# Antibody Fv substitutions against a TIGR02450 family Trp-rich protein

The target was a bacterial TIGR02450 family Trp-rich protein.

Target sequence: MRQRPRSRITPPRPPRPPNRFSRLKLPGSKWTALQPQNQEKHFVVHDWVETQSEELEIEAIQSHRFYKIHWKALKNADKWQMGWH

Starting Fv, numbered sequentially along each chain: VH: DVQLQESGPSLVKPSQTLSLTCSVTGDVDEDDSFSWIRKFPGNRLEYMGYVNVLGDTNYNPSLKSRISITRDTSKNQYYLDLNSVTTEDTATYYCANSLKGYWGQGTLVTVSA VL: DIVLTQSPATLSVTPGNSVSLSCRASQSISDNLHWYQQKSHESPRLLIKYASTLVSGIPSRFSGSGSGTDFTLSINSVETEDFGMYFCQQNYNGIWTFGGGTKLEIK

Predicted structure:
């Protein structure tokens, strides 16, 4: 009786470490979206939306589209990389 | 804590270039972009364009062939050039960091022969 | 261009009463809508960012609501210093536009 091959389970990849940055240095910083939507890859952080806000205003440079994001979203290293690449 | 002041001529002749300077003082390290906005007689506001912290510009398409916005970071100054003006360019001109709510006092520019 | 239509053009109110000002966008702009006040001989003053975020130092009687295409500025118990022009402004696609304004005047 022929034994069925079992599929091998690839071990899970270690999670990418979160991006590390100073909150005080976020305004003016450059970022790359690693999973770009609408061909929007390169962003600049303008400033916090307001005093005490946890949201940032960012601009997609190619489209000039403006977004709010929570600052912690930039910690996700699967979605964001510091600098323009 | 940021102060903006527009300066330049109050009278410009048709077909000339309107040139304005925005001088920014105070805690300017927090600014991310600067805009030029104008208010026509009759209270209509028109966004003219901006220059961001990286020096990239975006212009109102209705002005794109005539407008230039530039910056000099060493002087904390922002410049507006509007070419080939007509009497329809008569307005009060403001520079602003609009999302921080910092606006200059405005300067009235009259285009008249 | 994204057109912002403000209504009414003029709104007369007795101090102490509440009002709402409307701004409608010609297409969805998410919450990329900001409100300004301009009194005679003054520069515009930012009141509300991103539809509903009250700017620091603005009285709490001002509030904003809406998303997409329909936005409202509300002033609860209008005070005499509130009379003047009100403008909405959008920054959705980097080609920023203003509404035509609502004049708030004493009844």
């Amino acid at each position: 009786m022929r034994q069925r091959p079992r599929s091998r389970i690839t071990p899970p990849r270690p999670p990418r470490p979160p991006n590390r940055f100073s909150r005080l240095k976020l305004p003016g910083s450059k970022w790359t979206a690693l999973q770009p939507q609408n061909q929007e890859k390169h962003f600049v952080v303008h400033d916090w939306v307001e005093t005490q806000s946890e949201e940032l205003e960012i601009e997609a440079i190619q489209s000039h589209r403006f977004y709010k994001i929570h600052w912690k979203a930039l910690k996700n290293a699967d979605k964001w990389q510091m600098g323009w690449h | 804590d940021v102060q903006l002041q527009e300066s330049g001529p109050s009278l410009v002749k048709p077909s000339q270039t309107l040139s304005l300077t925005c001088s920014v003082t105070g805690d300017v390290d927090e600014d991310d972009s600067f805009s030029w906005i104008r208010k026509f007689p009759g209270n209509r506001l028109e966004y003219m364009g901006y220059v961001n912290v990286l020096g990239d510009t975006n212009y109102n398409p209705s002005l794109k062939s005539r407008i230039s916005i530039t910056r000099d970071t060493s002087k904390n100054q922002y410049y507006l050039d509007l070419n080939s003006v007509t009497t329809e360019d008569t307005a009060t001109y403001y520079c602003a960091n609009s999302l921080k709510g910092y606006w200059g006092q405005g300067t009235l520019v009259t285009v008249s022969a | 261009d994204i057109v912002l239509t403000q209504s009414p053009a003029t709104l007369s109110v007795t101090p102490g009463n509440s009002v709402s000002l409307s701004c409608r966008a010609s297409q969805s702009i998410s919450d990329n809508l900001h409100w300004y006040q301009q009194k005679s001989h003054e520069s515009p003053r930012l009141l509300i960012k991103y539809a509903s975020t009250l700017v620091s130092g603005i009285p709490s009687r001002f509030s904003g609501s809406g998303s997409g295409t329909d936005f409202t500025l509300s002033i609860n118990s209008v005070e005499t210093e509130d009379f003047g022009m009100y403008f909405c402004q959008q920054n959705y696609n980097g080609i920023w536009t203003f509404g035509g304004g609502t004049k708030l005047e004493i009844k």

All structures and outcomes here were computed rather than measured, and real binding may differ.

Step 1. Heavy Tyr50Leu and Leu54Glu, both in CDR-H2, were predicted to be very harmful, so the starting design remained the template. Heavy Tyr50 had hydrogen-bonded to target Glu59 and His64 and rested against Glu59 and Phe66, whereas leucine touched only His64. Heavy Leu54 had lain against target Lys30, Val44 and Trp84. Glutamate formed a salt bridge with Lys30 but gave up Val44, and the new charge pair apparently could not offset the combined losses.

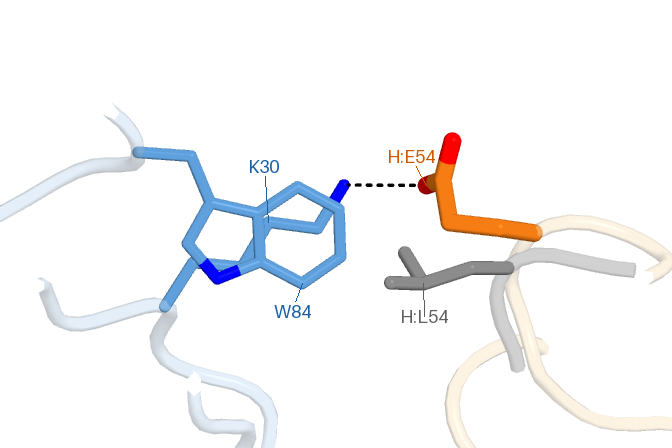
Heavy Leu54Glu by target Lys30 and Trp84, with the old binder laid onto the new pose, the old side chain gray, the new one orange and target residues blue. Each close-up shows one of several predicted models, with close polar atoms joined by dashes; only those that persist from model to model count as bonds in the text.

Step 2. With heavy Asn58Asp and light Asp31Thr and Asn93Gln, the Fv was predicted to bind worse. Heavy position 58 lost its contact with target His64, and neutral threonine could not keep the salt bridge from light Asp31 (CDR-L1) to target Lys68. Heavy Tyr50 also lost its hydrogen bonds. Light Gln93, like the asparagine, only grazed target His64 and Arg65.

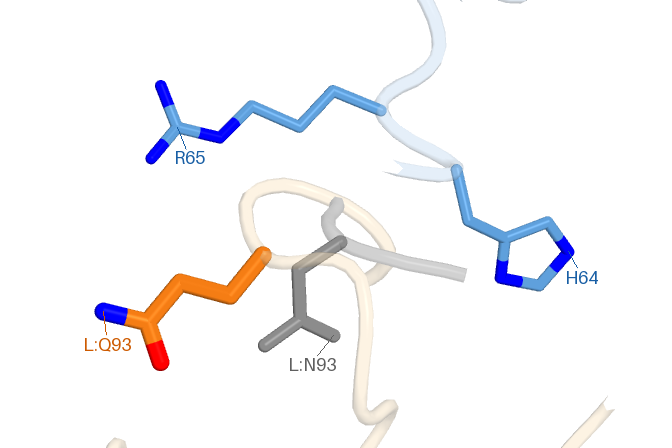
Light Asn93Gln beside target His64 and Arg65.

Step 3. Heavy Phe34Trp was combined with light Tyr92Ser and Asn93Thr, and the predicted effect was strongly negative. No reliable pose emerged, leaving the new contacts unknown. In the template, light Tyr92 in CDR-L3 had leaned on target Arg65, offering a broad surface that serine lacks. Heavy Phe34 in CDR-H1 had made no consistent target contact.

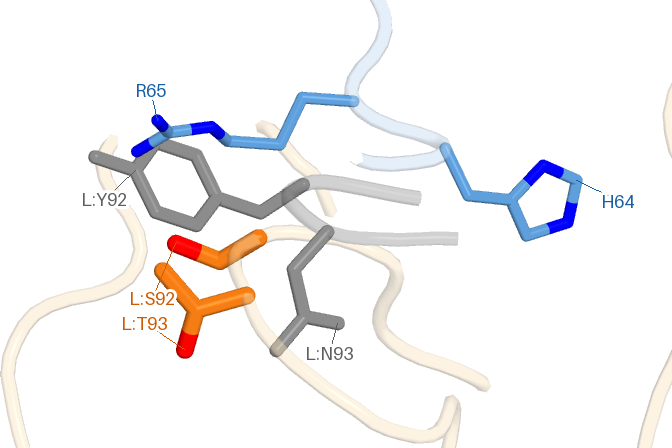
Light Tyr92Ser and Asn93Thr near target His64 and Arg65.

Step 4. Light Val55Leu, Tyr92Ser and Asn93Thr together were predicted to be severely damaging. Again the Fv could not be placed with confidence. Light Val55 in CDR-L2 had only brushed target Glu50. The same outcome without heavy Phe34Trp cast suspicion on the shared CDR-L3 pair, particularly the loss of the ring against target Arg65.

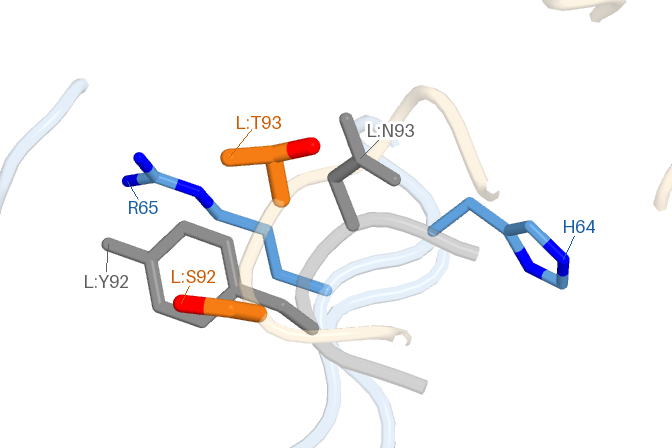
Target His64 and Arg65 with light Tyr92Ser and Asn93Thr.

Step 5. The variant carrying heavy Leu99Asp and light Asn32Gly and Tyr92Ser was expected to be a much weaker binder. Its pose was uncertain, but all three original residues had made contacts: heavy Leu99 (CDR-H3) with target Glu57, light Tyr92 with target Arg65, and light Asn32 through a hydrogen bond to the backbone of target Phe66. Aspartate near Glu57 may also have introduced charge repulsion.

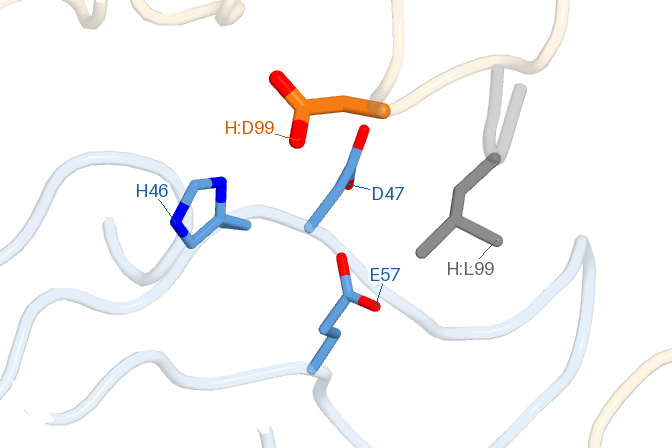
Heavy Leu99Asp near target His46, Asp47 and Glu57, with the variant laid onto the template's pose.

Step 6. Heavy Asp32Ser and Leu54Glu with light Tyr92Gln were predicted to be very harmful. There was no dependable pose to inspect. Heavy Asp32 had not steadily touched the target, so likelier causes were a charge placed beside nonpolar target Val44 and Trp84 and the removal of the ring at target Arg65.

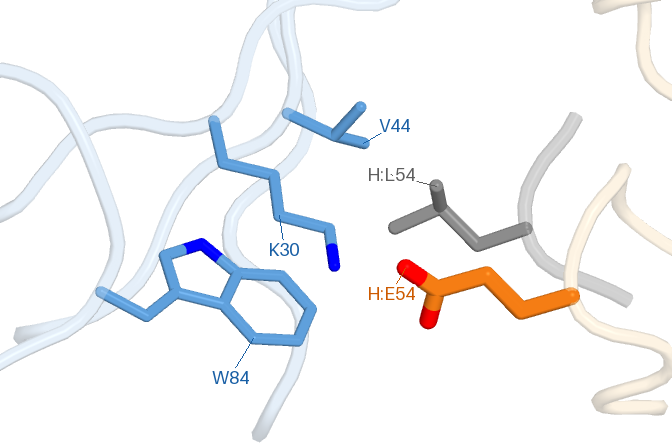
Heavy Leu54Glu near target Lys30, Val44 and Trp84, with the variant laid onto the template's pose.

Step 7. Heavy Leu54Val and light Asn93Ile were predicted to be tolerated, without a gain, and were not kept. Valine preserved leucine's contacts with target Lys30, Val44 and Trp84, suggesting that this patch accepted a smaller side chain that was still hydrophobic. Light Ile93 stayed at the fringe, just reaching target Arg65.

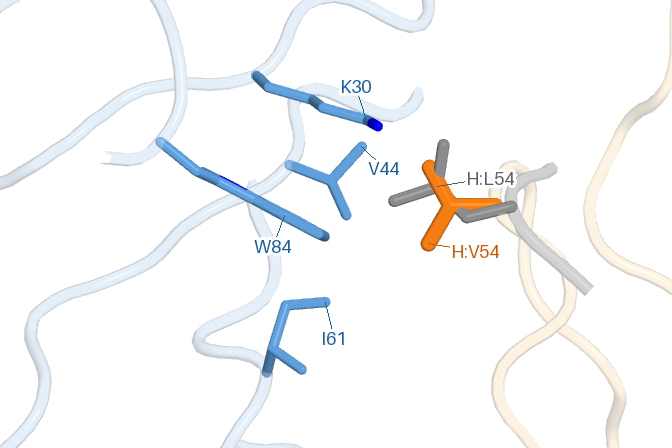
Heavy Leu54Val among target Lys30, Val44, Ile61 and Trp84.

Step 8. For heavy Leu99Phe with light Ser30Glu and Tyr92Phe, the predicted effect was strongly negative. The pose was too uncertain to supply an explanation. Phenylalanine may have been too bulky where heavy Leu99 had met target Glu57, but light position 92 also lost its hydroxyl, and light position 30, previously without a stable contact, gained a charge.

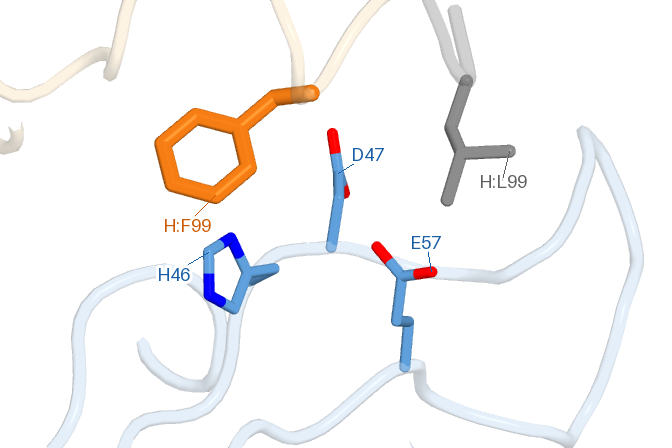
Heavy Leu99Phe by target His46, Asp47 and Glu57, with the variant laid onto the template's pose.

Step 9. Heavy Val53Leu and light Ile95Val were predicted to be helpful, and both entered the template. Heavy Val53 in CDR-H2 had contacted target Val44, and the longer leucine also reached His46 on the same strand. Light position 95 had no consistent target contact before or after. The added packing was the likelier cause, although neither substitution was tested alone.

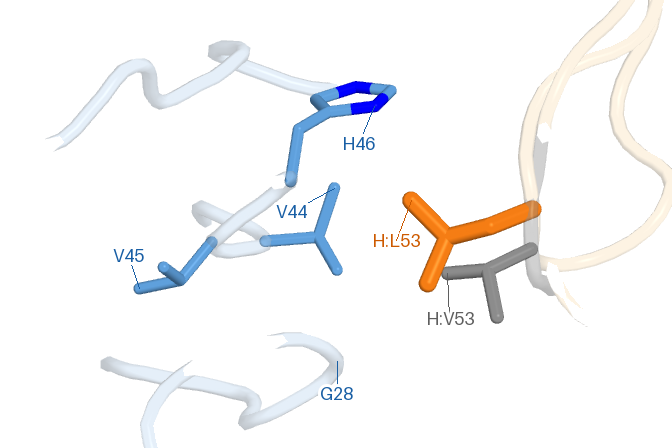
Heavy Val53Leu with target Gly28, Val44, Val45 and His46.

Step 10. After heavy Tyr50Asn and light Tyr50Phe, the Fv was predicted to bind worse than the new template. The short heavy Asn50 lost the hydrogen bonds to target Glu59 and His64 and found no lasting replacement. Light Phe50 in CDR-L2 still lay against target Val49, Glu57 and Lys68, but had no hydroxyl to bond with Glu57. Either loss could have mattered.

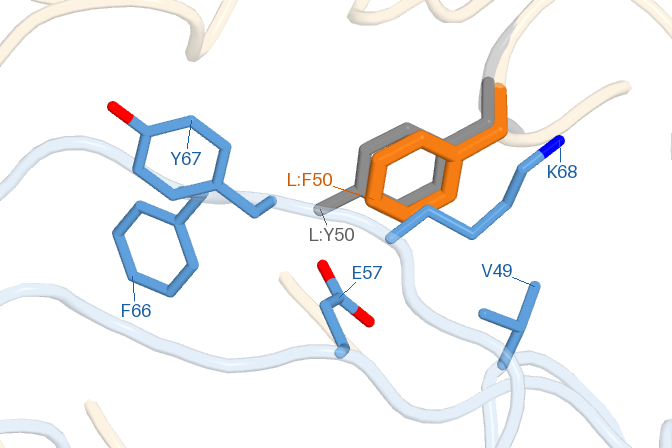
Light Tyr50Phe among target Val49, Glu57, Phe66, Tyr67 and Lys68.

Step 11. Heavy Tyr50Phe with light Val55Leu and Asn93Thr was predicted to be advantageous, and all three were carried forward. Heavy Phe50 gave up the hydrogen bonds but nestled against target Glu59, His64 and Phe66. Set beside the leucine and asparagine variants, this suggested that the ring mattered more than its hydroxyl. Both light residues remained marginal to the interface. They had also appeared in step 4, which further implicated light Tyr92Ser there.

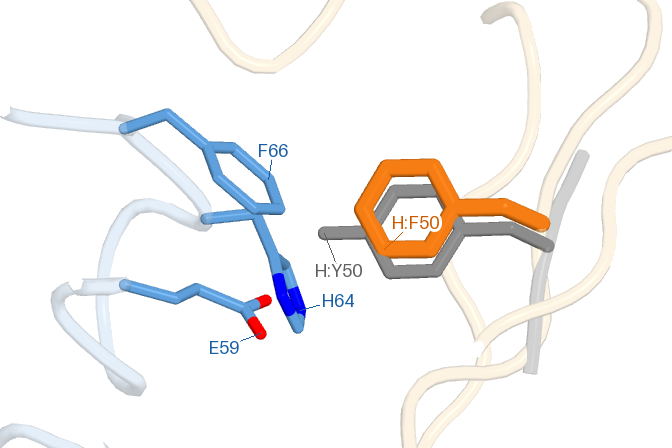
Heavy Tyr50Phe facing target Glu59, His64 and Phe66.

Step 12. Heavy Glu30Asp and Phe50Tyr plus light Asn91Arg had a neutral predicted effect, and the template was unchanged. Heavy Tyr50 recovered its hydrogen bonds to target Glu59 and His64. Light Arg91 formed a salt bridge with target Glu57, which the template's asparagine had only skimmed, while heavy position 30 stayed off the target. The contacts did not explain why these added bonds brought no gain.

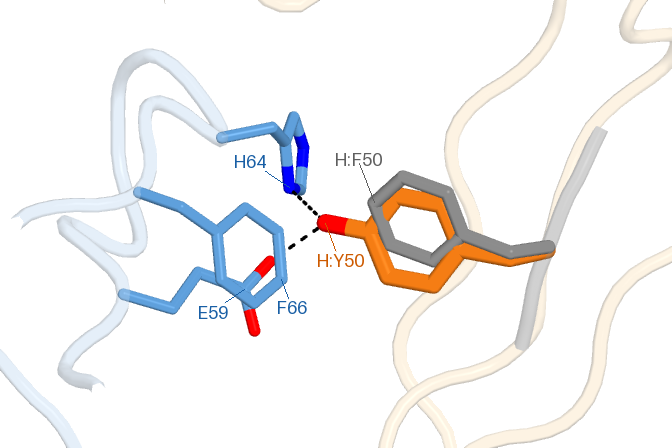
Heavy Phe50Tyr beside target Glu59, His64 and Phe66.

Step 13. Light Asn32Leu, Leu54Ile and Tyr92Val gave what was expected to be a far weaker binder. Light Asn32 had hydrogen-bonded to the backbone of target Phe66, which a leucine side chain cannot do. Light position 54 lost a faint contact with target Glu50, and light Lys49 came away from target Val49. Light position 92 touched target Arg65 only slightly either way. The missing backbone bond was a plausible contributor.

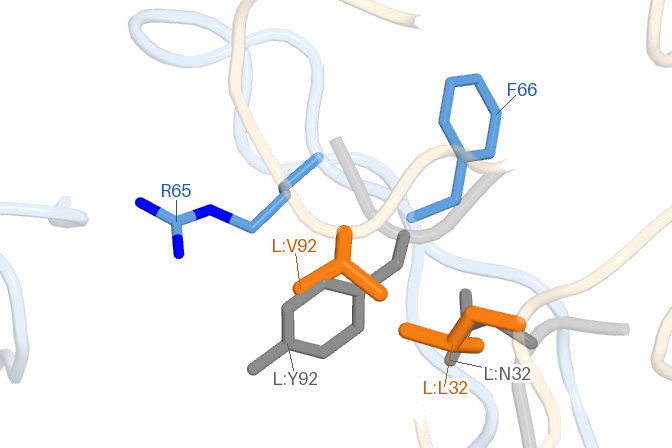
Light Tyr92Val and Asn32Leu next to target Arg65 and Phe66.

Step 14. In CDR-L2, light Leu55Asp and Ser56Val were predicted to be highly damaging. Both original residues had only brushed target Glu50, yet the pose shifted, leaving light Val56 grazing target Thr51. Light Lys49 lost its salt bridge with target Glu57, and heavy Leu99 lost its contact with target His46. An added carboxylate near this acidic stretch may have displaced the Fv.

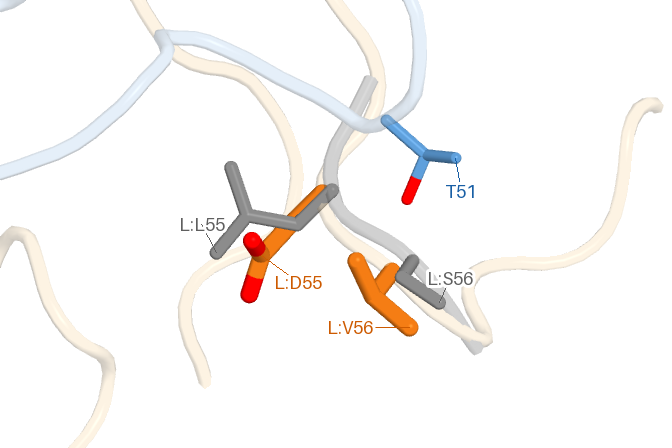
Light Ser56Val and Leu55Asp near target Thr51, with the old binder laid onto the new pose.

Step 15. The combination of heavy Phe50Leu with light Leu55Pro and Tyr92Phe was predicted to bind worse. Heavy Leu50 kept none of the ring's contacts with target Glu59, His64 and Phe66, consistent with a preference for an aromatic residue there. Light Pro55 still skimmed target Glu50. Light Phe92 lay against target Arg65 and bonded to it through its own backbone, apparently without compensating.

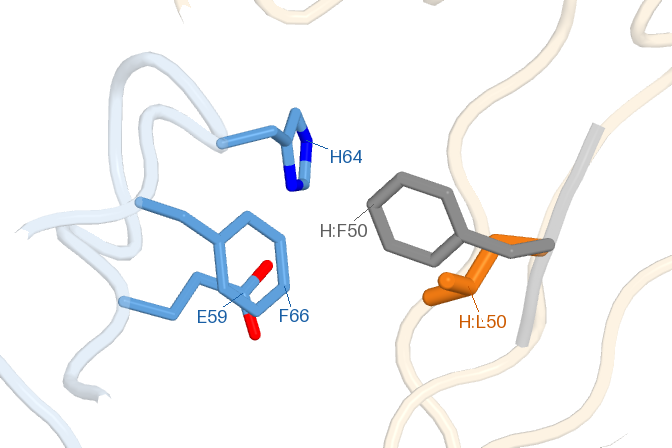
Heavy Phe50Leu with target Glu59, His64 and Phe66.

Step 16. For heavy Leu53Ile and light Leu55Ile, the predicted effect was large and negative. Heavy position 53 left target Val44 and His46 for Trp84. Nearby, heavy Phe50 lost target Phe66, and heavy Asn52 lost its hydrogen bond to target Glu59. Light position 55 lost its slight contact with target Glu50. Isoleucine branches closer to the backbone than leucine, which may have altered how either loop sat.

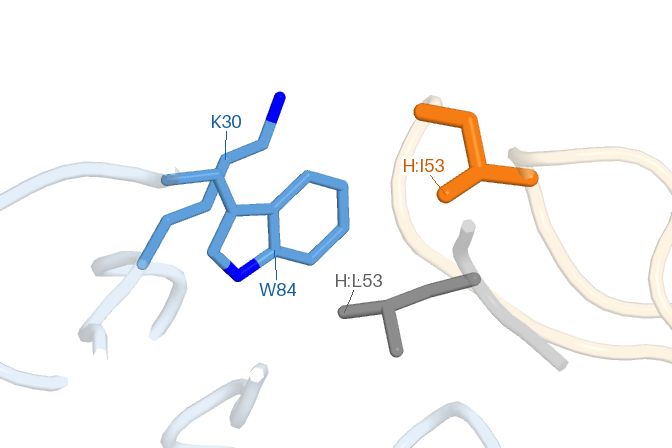
Heavy Leu53Ile near target Lys30 and Trp84, with the old binder laid onto the new pose.

Step 17. With heavy Asp29Ile, Glu30Asp and Phe50Tyr, the Fv was predicted to bind better and became the template. Heavy Tyr50 again hydrogen-bonded to target Glu59 and His64. Heavy Leu99, heavy Lys100 and light Asn91 gained packing against target Glu57, Asp47 and Phe66, respectively. Step 12 had shared two of these substitutions without a gain, pointing to heavy Asp29Ile or the absence of light Arg91. Heavy positions 29 and 30 made no steady target contact, so any contribution from them was probably indirect.

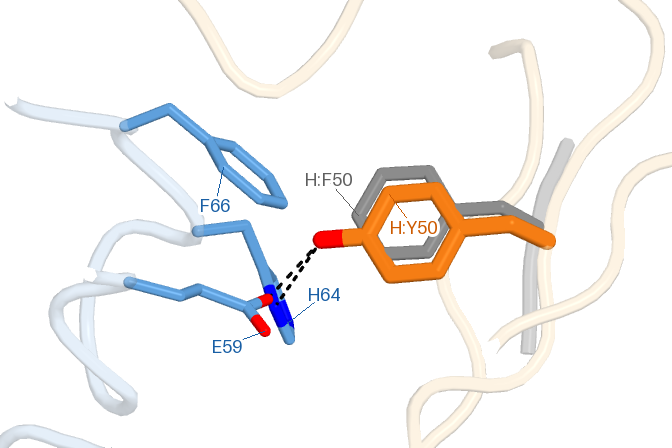
Target Glu59, His64 and Phe66 around heavy Phe50Tyr.

The step 17 design was the best overall and was expected to be a much stronger binder than the start, with a confidently modelled interface. It retained heavy Asp29Ile, Glu30Asp and Val53Leu, and light Val55Leu, Asn93Thr and Ile95Val.

Final Fv: VH: DVQLQESGPSLVKPSQTLSLTCSVTGDVIDDDSFSWIRKFPGNRLEYMGYVNLLGDTNYNPSLKSRISITRDTSKNQYYLDLNSVTTEDTATYYCANSLKGYWGQGTLVTVSA VL: DIVLTQSPATLSVTPGNSVSLSCRASQSISDNLHWYQQKSHESPRLLIKYASTLLSGIPSRFSGSGSGTDFTLSINSVETEDFGMYFCQQNYTGVWTFGGGTKLEIK

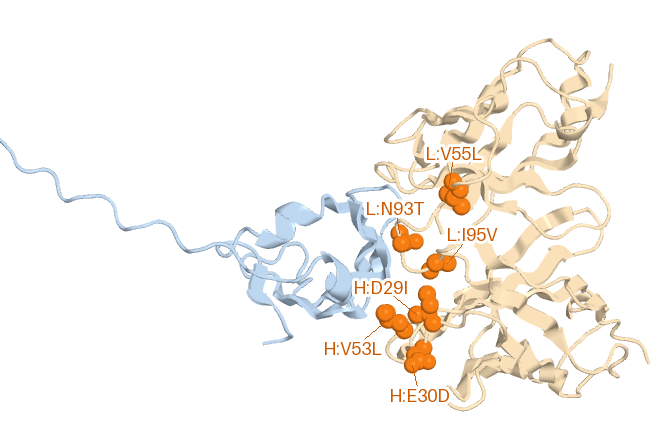
The final complex, with the target pale blue, the binder pale orange and side chains that differ from the start as orange spheres.

On the heavy chain, the predictions favored tyrosine or phenylalanine at position 50, facing target Glu59, His64 and Phe66. They also favored leucine at 53, spanning target Val44 and His46, and leucine or valine at 54, against target Lys30, Val44 and Trp84. Heavy Asn52, Asn58 and Leu99 supported this surface, and heavy Lys100 paired with target Asp47.

On the light chain, they favored keeping Tyr92 against target Arg65, Asn32 bonded to the target Phe66 backbone, and Tyr50 bonded to target Glu57. Light Asp31 and Lys49 supplied opposite charges for target Lys68 and Glu57, while light Trp96, never varied, rested on Phe66.

The predictions disfavored designs with a non-aromatic residue at heavy 50, isoleucine at heavy 53, or an acid at heavy 54, heavy 99 or light 55, as well as every design that replaced light Asn32 or Tyr92. Each step combined substitutions, so these preferences at single positions remained inferences.